Point Mutations in a Minibinder Against a Lipocalin-like Domain-Containing Protein

The target is a lipocalin-like domain-containing protein from Flavobacteriales.

Target sequence: MKKYLILGMAMMVFSCSKKQSATTTQPTAVEKETIFVEKPVENINPENEPSQSSTPQGTRLDSKNEDSGLKDLSGKHPLTLQWISWDKPGSINFKKTAENEYQVSGSQKRGSDYLKIEGKVTQISGKELAFEGTVETNIKSNGGKCLRTGPQTFLATQKRKYWRMQNMVECFGLTDYVDIYF

Starting minibinder, 65 residues: NFLSPEEKLDRMGELIVDIVKEIIELREEIKENGKPSPESQEKLRRQMDQLAAGMEDYRKKLAAQ

Modelled complex:
């Protein structure tokens, strides 16, 4: 059955077109990432900050925070975008700002290609990080710079040792695996 | 050795799934327009290059074990 799909893998359809490397600059980009997230984002999503209102009682409400996956994430974690390198990670630094909240800043670079992340992370569980900020990629061969702003969710699967950004197909119609490692 | 061989295989599997999806889209473009768009061809080329790089890295990890 997957034989039908493998027909596509025969790739004979475009093996010849691949030889025309003339497409070095194809901005299939969507430069419209402009404004989804200007500010409205914060008034709702950010986890109902009343962080102060949750002083004593908040702890009891989140009955699930005890899933023991919540750890102190302070410090540097490996960071990769697969278009740059799976084997030479960059780094993202978590500076704790409150319980389960961090200011983060990180990058991975290879030559002129780069990934930069800057923003705030709230650890929702051992498997989920809620991010708010910017994720900027610049992969020359993929079309150049692309900026994601606003909220992002990073999720871990049971077997992997990293959280992966879920908004993967924002830039140039290509899939970006942005991974933060435990 | 940042990724173990098993982790590397997992990453290659994801790339293969992405490539299959792109091939399906490209077939639809050929069906509708007689030819694939330049953008779809370049996307597939990038994804194929990514898989090839991952396979080479996997071979190097096995040789270095």
């Amino acid at each position: 059955m997957k034989k039908y799909l493998i027909l596509g893998m025969a790739m004979m359809v475009f093996s010849c077109s691949k030889k025309q490397s003339a497409t070095t600059t194809q901005p299939t980009a969507v430069e419209k990432e402009t404004i989804f997230v200007e500010k409205p984002v914060e008034n709702i999503n950010p986890e109902n900050e009343p962080s102060q209102s949750s002083t004593p009682q908040g702890t009891r409400l989140d009955s699930k925070n005890e899933d023991s996956g919540l750890k102190d994430l302070s410090g540097k974690h490996p960071l990769t975008l697969q278009w740059i390198s799976w084997d030479k990670p960059g780094s993202i630094n978590f500076k704790k700002t409150a319980e389960n909240e961090y200011q983060v800043s990180g990058s991975q670079k290879r030559g002129s290609d780069y990934l930069k992340i800057e923003g705030k992370v709230t650890q929702i569980s051992g498997k989920e990080l809620a991010f708010e900020g910017t994720v900027e990629t610049n992969i020359k061969s993929n079309g150049g710079k692309c900026l994601r702003t606003g909220p992002q969710t990073f999720l871990a699967t049971q077997k992997r040792k990293y959280w992966r950004m879920q908004n993967m197909v924002e830039c140039f119609g290509l899939t970006d695996y942005v991974d933060i490692y435990f | 050795n940042f990724l173990s061989p098993e982790e590397k295989l997992d990453r290659m599997g994801e790339l293969i799934v992405d490539i299959v999806k792109e091939i399906i889209e490209l077939r639809e473009e050929i069906k509708e327009n007689g030819k694939p768009s330049p953008e779809s061809q370049e996307k597939l080329r990038r994804q194929m290059d990514q898989l090839a790089a991952g396979m080479e890295d996997y071979r190097k990890k096995l040789a270095a074990q």

All structures and effects described here were computed, the effects from scores of the modelled interface, and none was measured by experiment.

1. The first design carried D18R, in helix 1 of the binder. In the starting design, which served as the first template, Asp18 packed against the target's Thr175 and hydrogen-bonded to its Tyr177. The mutation is predicted to leave binding about the same, and the template was kept. Arg18 still lay against Thr175 and now hydrogen-bonded to it, while the bond to Tyr177 was gone. One polar contact probably stood in for another.

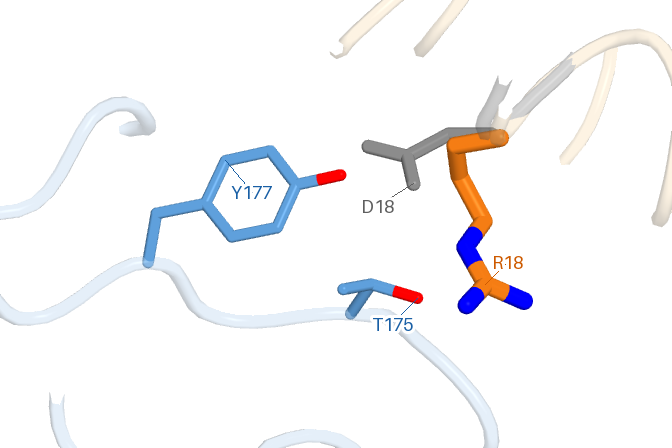
Close-up of D18R near the target's Thr175 and Tyr177, with the old side chain in gray, the new one in orange and the target's residues in blue. Each close-up shows one of several predicted models, with close polar atoms joined by dashes; the description keeps to bonds found in a majority of the models.

2. The next design carried E14R, also in helix 1. Glu14 formed salt bridges with the target's Arg160 and Arg164 and packed against Tyr177. The mutation is predicted to impair binding severely, so the template stayed in place. The model gave no reliable placement for Arg14, and hence no new contacts to read. The likely reason is charge: an arginine here would face two arginines of the target.

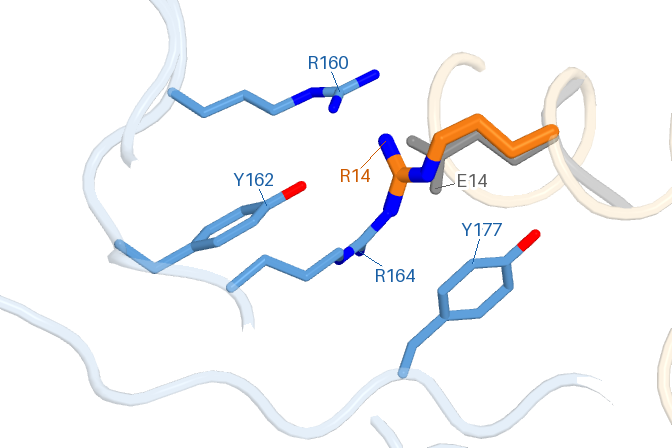
Close-up of E14R beside the target's Arg160, Tyr162, Arg164 and Tyr177.

3. K43E changed a residue in helix 2, where Lys43 packed against the target's Gly173 and Leu174. The design underperforms the template in silico by a wide margin and was dropped. Its binding arrangement could not be modelled with confidence. The old contacts do not explain so large a loss, since neither target residue is charged.

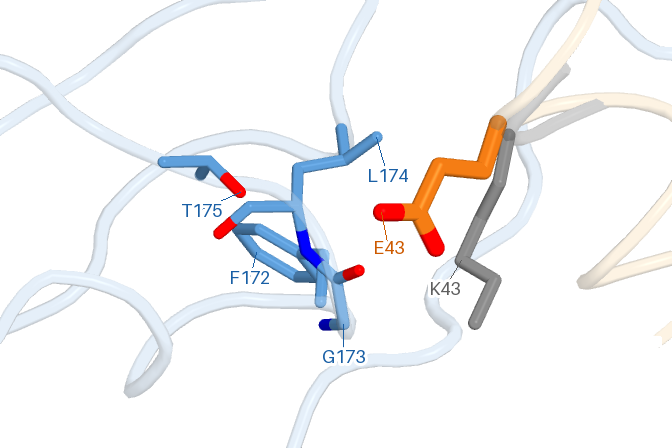
Close-up of K43E beside the target's Phe172, Gly173, Leu174 and Thr175.

4. This design combined R11Q + K43R. Arg11, in helix 1, packed against the target's Trp86, hydrogen-bonded to Tyr181 and formed a salt bridge with Asp179, but also sat near the like-charged Arg164. Lys43 touched Gly173 and Leu174. The modelled interaction was essentially unchanged, and the template was retained. Gln11 kept its contacts with Trp86 and Tyr181. Arg43 reached Trp83, Ser141, Asn142 and Leu174, and its side chain hydrogen-bonded to the backbone of Ser141. Elsewhere, Phe2 lost Asp87 and Arg46 lost Ser141, which may have offset the gains.

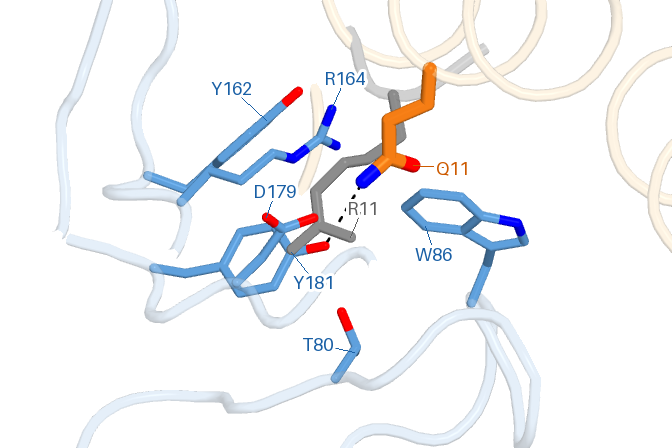
Close-up of R11Q near the target's Trp86, Arg164, Asp179 and Tyr181.

5. F2N + R46A altered the N-terminal loop and helix 2 together. Phe2 packed against the target's Pro78, Asp87, Pro89 and Tyr181; Arg46 packed against Ser141 and Leu174 and hydrogen-bonded to Asn142. The pair is predicted to impair binding greatly, and the template was not replaced. No dependable pose emerged. Both replacements are smaller and would probably give up much of this contact, but the design cannot show which loss mattered more.

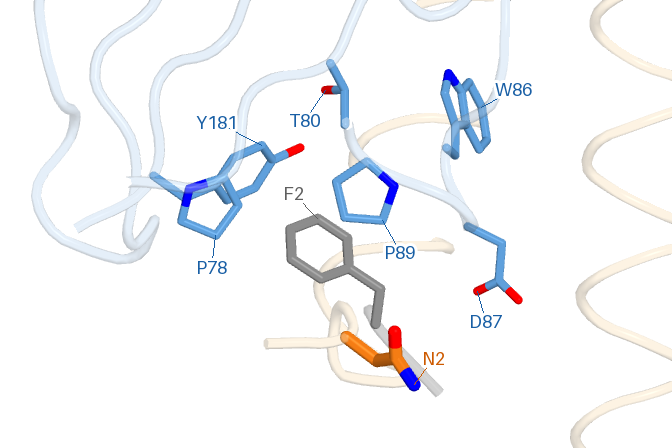
Close-up of F2N near the target's Pro78, Asp87, Pro89 and Tyr181.

6. Q50N shortened a polar side chain in helix 2. Gln50 packed against the target's Gln82 and Trp83 and hydrogen-bonded to the backbone of Gln82. The design outperforms the template in silico by a large margin and became the new template. Asn50 kept the backbone hydrogen bond and the contact with Trp83. Around it, Leu3 moved from Trp86 to Tyr181, Asp57 came to rest on Trp86, and Arg11 left both Arg164 and Asp179 for Gln82. The shorter amide may simply fit better, though the contacts alone do not account for the size of the gain.

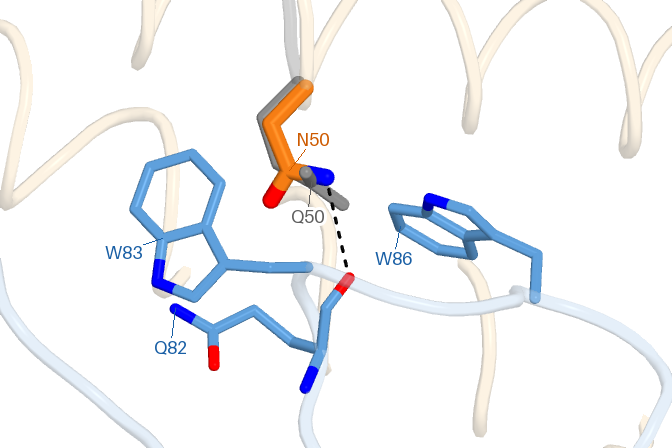
Close-up of Q50N beside the target's Gln82, Trp83 and Trp86.

7. Q47H was made in helix 2, where Gln47 packed against the target's Leu174. The mutation is predicted to impair binding, and the template with Asn50 was kept. Yet His47 touched both Trp83 and Leu174, and its side chain hydrogen-bonded to the backbone of Thr175. Phe2 and Arg11 also gained contacts with Thr80. The listed contacts therefore do not explain the loss.

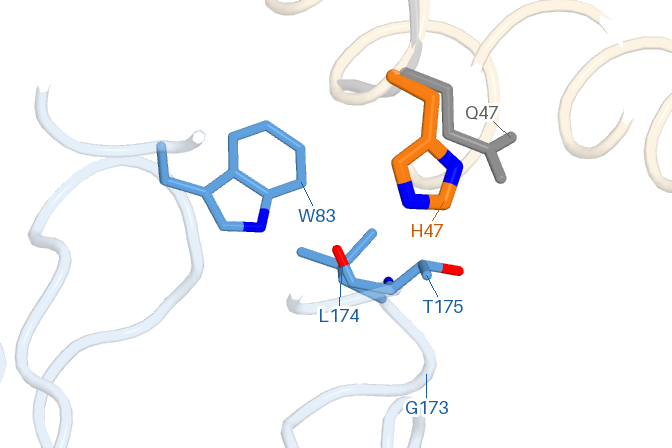
Close-up of Q47H beside the target's Trp83, Gly173, Leu174 and Thr175.

8. E14L + N50L put leucine at two polar positions. Glu14 held its salt bridges with the target's Arg160 and Arg164 and its contact with Tyr177; Asn50 held the backbone of Gln82 and packed against Trp83. The modelled interaction became far weaker, and the template was unchanged. Neither leucine could be placed with confidence. A leucine side chain cannot replace the hydrogen bond made by Asn50, which may have contributed, but the two effects cannot be separated.

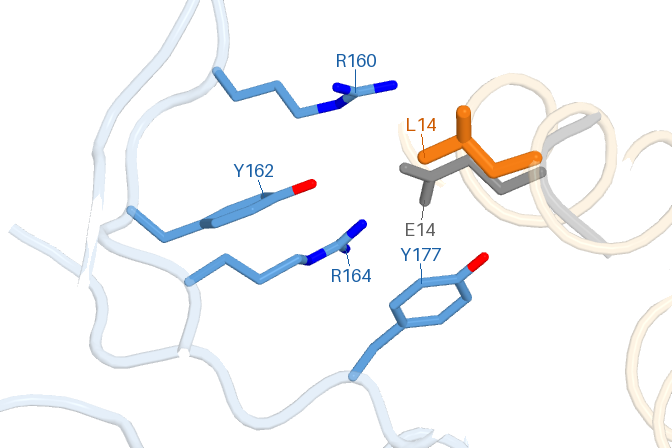
Close-up of E14L beside the target's Arg160, Tyr162, Arg164 and Tyr177.

9. E14F was tested alone, again replacing the glutamate that formed salt bridges with the target's Arg160 and Arg164 and lay against Tyr177. It is predicted to improve binding, and Phe14 joined Asn50 in the template. The new side chain packed against all three of those target residues, while the backbone of residue 14 hydrogen-bonded to Tyr177. A broad aromatic ring probably compensated for the lost charge pairs through packing.

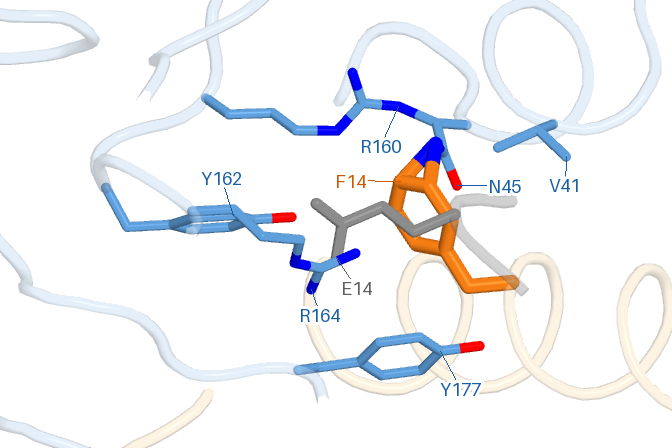
Close-up of E14F among the target's Arg160, Tyr162, Arg164 and Tyr177.

10. D49Y changed a helix 2 residue, Asp49, that had no lasting contact with the target. The design underperforms the template in silico by a large margin and was not carried forward. Its pose was too uncertain to assign contacts to Tyr49. Nothing in the template's interface explains the result.

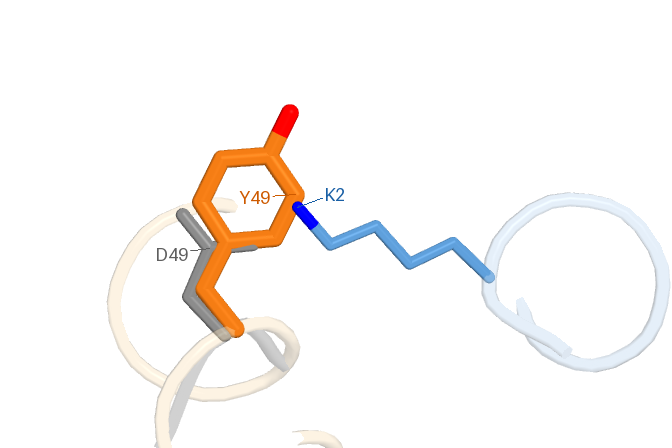
Close-up of D49Y near the target's Lys2.

11. K21E reversed a charge in helix 1, where Lys21 made only slight contact with the target's Val41. Predicted binding was about level with the template, which was kept. Glu21 packed against the target's Lys32 and formed a salt bridge with it, as opposite charges can. That added contact brought no clear predicted benefit.

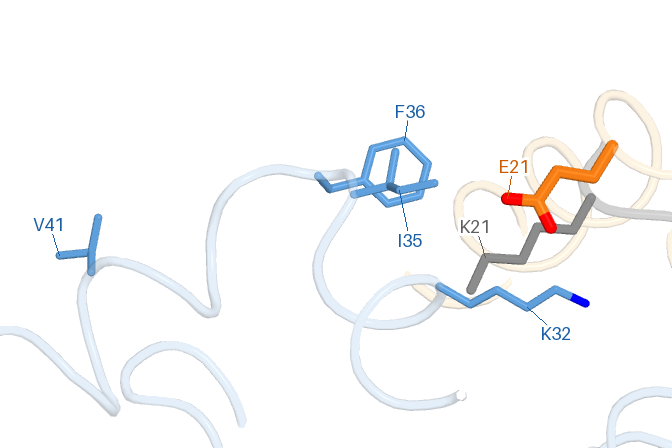
Close-up of K21E near the target's Lys32, Ile35, Phe36 and Val41.

12. F14T + R27M changed two helix 1 positions. Phe14 packed against the target's Arg160, Arg164 and Tyr177, with a backbone hydrogen bond to Tyr177; Arg27 had no steady contact. The pair is predicted to impair binding, so Phe14 and Arg27 stayed in the template. Thr14 hydrogen-bonded to Arg164 and kept the backbone bond, while Met27 still touched nothing consistently. Lys8 exchanged its packing on Trp86 for a salt bridge with Asp87. Threonine's smaller, non-aromatic side chain probably packs less well, although R27M was not tested separately.

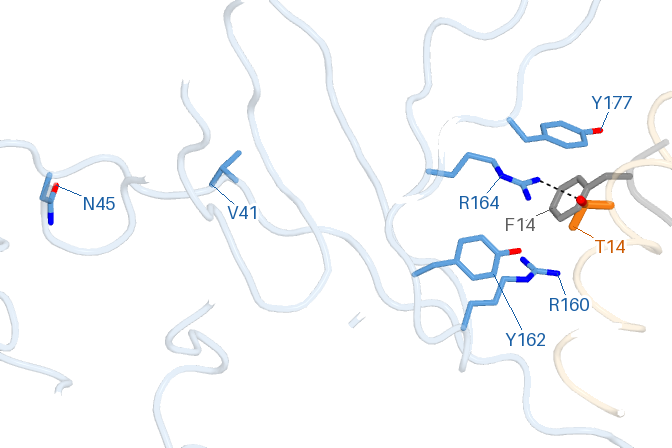
Close-up of F14T among the target's Arg160, Tyr162, Arg164 and Tyr177.

13. G54F placed a large side chain in helix 2, where Gly54 had only a light contact with the target's Trp86. The modelled interaction got weaker, and the template was retained. Phe54 did pack against Trp86, but Lys8 gave up that residue for a salt bridge with Asp87, and Arg11 left Gln82 for Tyr162. The bulk of phenylalanine may have disturbed the neighbouring contacts.

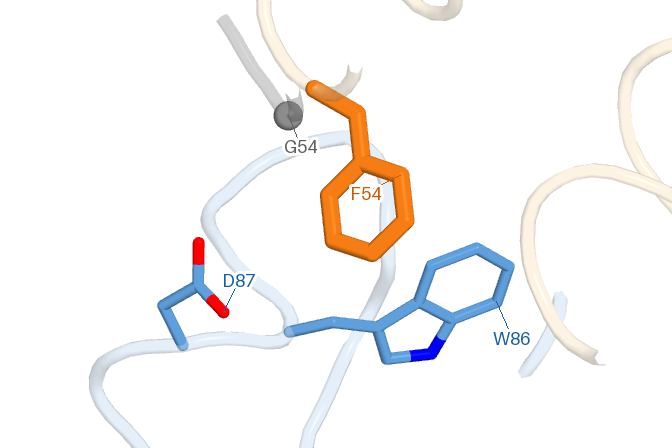
Close-up of G54F beside the target's Trp86 and Asp87.

14. D49R returned to position 49, where Asp49 made no steady contact with the target. The mutation is predicted to weaken binding greatly, and aspartate was kept. Arg49 also lacked a steady contact. Elsewhere, Ile16 gained the target's Met9 and Lys8 lost Trp86. These small shifts do not explain the large loss.

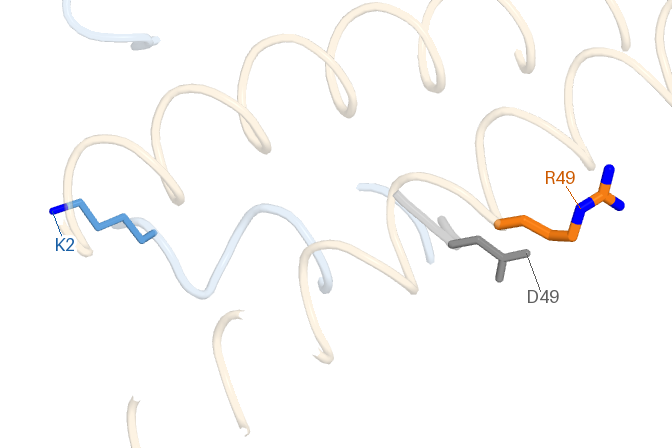
Close-up of D49R near the target's Lys2.

15. I24E introduced a charge in helix 1, where Ile24 had no steady contact with the target. Computed binding barely differed from that of the template, which stayed as it was. Glu24 came near the target's like-charged Glu33, and Gln47 lost its contact with Leu174. Neither change appears to have carried much weight.

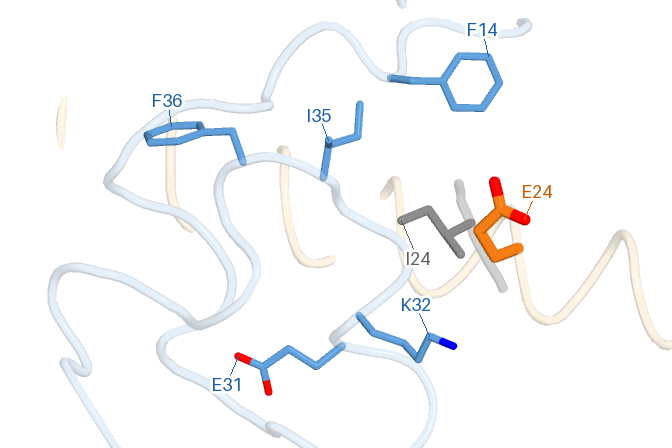
Close-up of I24E near the target's Phe14, Glu31, Lys32, Ile35 and Phe36.

16. N1D altered the binder's first residue, in the N-terminal loop, where Asn1 lightly touched the target's Asp87. The design performs on a par with the template in silico and did not replace it. Asp1 made the same light contact. A second negative charge beside Asp87 offers no obvious advantage.

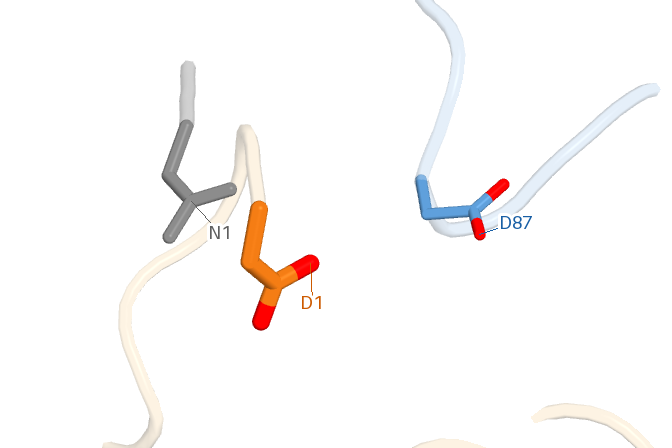
Close-up of N1D beside the target's Asp87.

17. K31Q + K43S removed two lysines. Lys31, in helix 1, had no steady contact with the target, whereas Lys43, in helix 2, packed against Gly173 and Leu174. The pair is predicted to impair binding badly, and both lysines remained in the template. No trustworthy pose was obtained. Serine is too short to match lysine's reach, a possible cause, but K31Q cannot be excluded.

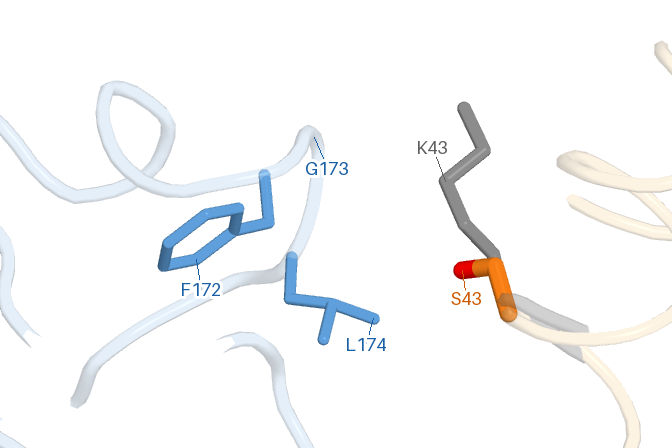
Close-up of K43S beside the target's Phe172, Gly173 and Leu174.

18. I24G + Q47Y changed one residue in each helix. Ile24 had no steady contact with the target, and Gln47 packed against Leu174. The pair is predicted to improve binding and replaced the template. Gly24 still made no steady contact. Tyr47 packed against Trp83, Leu174 and Thr175, and its side chain hydrogen-bonded to Thr175, including its backbone. Tyrosine's larger, aromatic yet polar side chain is a plausible source of the gain, but I24G was not isolated.

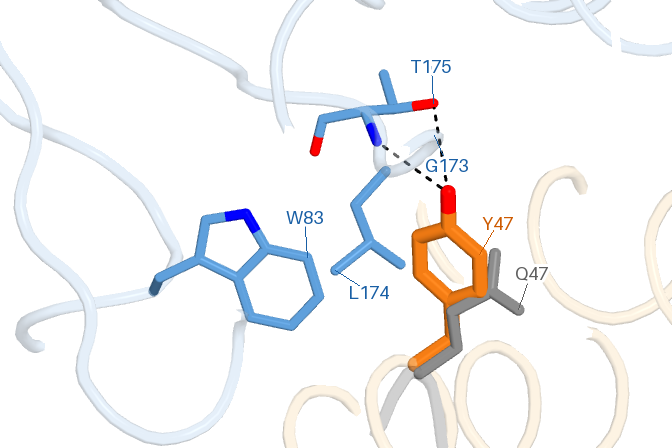
Close-up of Q47Y beside the target's Trp83, Gly173, Leu174 and Thr175.

The last design was the best overall, and it is predicted to bind far better than the starting one. It combines E14F, I24G, Q47Y and Q50N.

Final design: NFLSPEEKLDRMGFLIVDIVKEIGELREEIKENGKPSPESQEKLRRYMDNLAAGMEDYRKKLAAQ

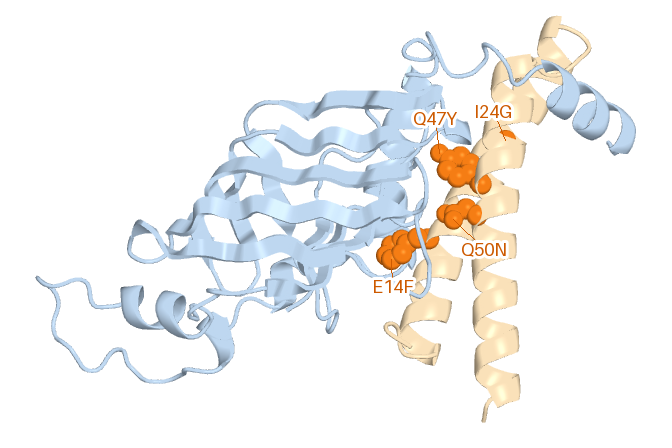
The whole final complex, with the target in pale blue, the binder in pale orange and the side chains that differ from the start shown as orange spheres.

What this target wants from a binder, as far as the predictions go, is a mixture of broad packing and well-placed polar groups. At position 14, facing the target's Arg160, Arg164 and Tyr177, they favor phenylalanine over glutamate and strongly disfavor arginine; threonine and leucine also fared poorly, though each was tested with a second mutation. At position 50, a short amide is favored: asparagine kept the bond to the backbone of Gln82 and surpassed glutamine.

Position 47 faces Trp83, Leu174 and Thr175. Tyrosine is favored there, with the caution that it arrived with I24G. Histidine did worse despite similar contacts, so an aromatic ring with a hydrogen bond is not enough in itself. At position 43, beside Gly173 and Leu174, the predictions favor a long, positively charged side chain: lysine served well and arginine was tolerated alongside R11Q, while glutamate failed and serine failed in a pair. Phe2 and Arg46 are best kept, although their losses were tested only together.

Some positions call for restraint. Asp49 touches nothing steadily, yet both replacements were predicted to be very harmful, for reasons the contacts do not reveal. Gly54 is better left small. Charge changes at positions 1, 18, 21 and 24 made little predicted difference, so new contacts there should not be assumed to help. Above all, the predictions advise against placing positive charge at position 14 or negative charge at position 43, and against judging a mutation by its number of contacts alone.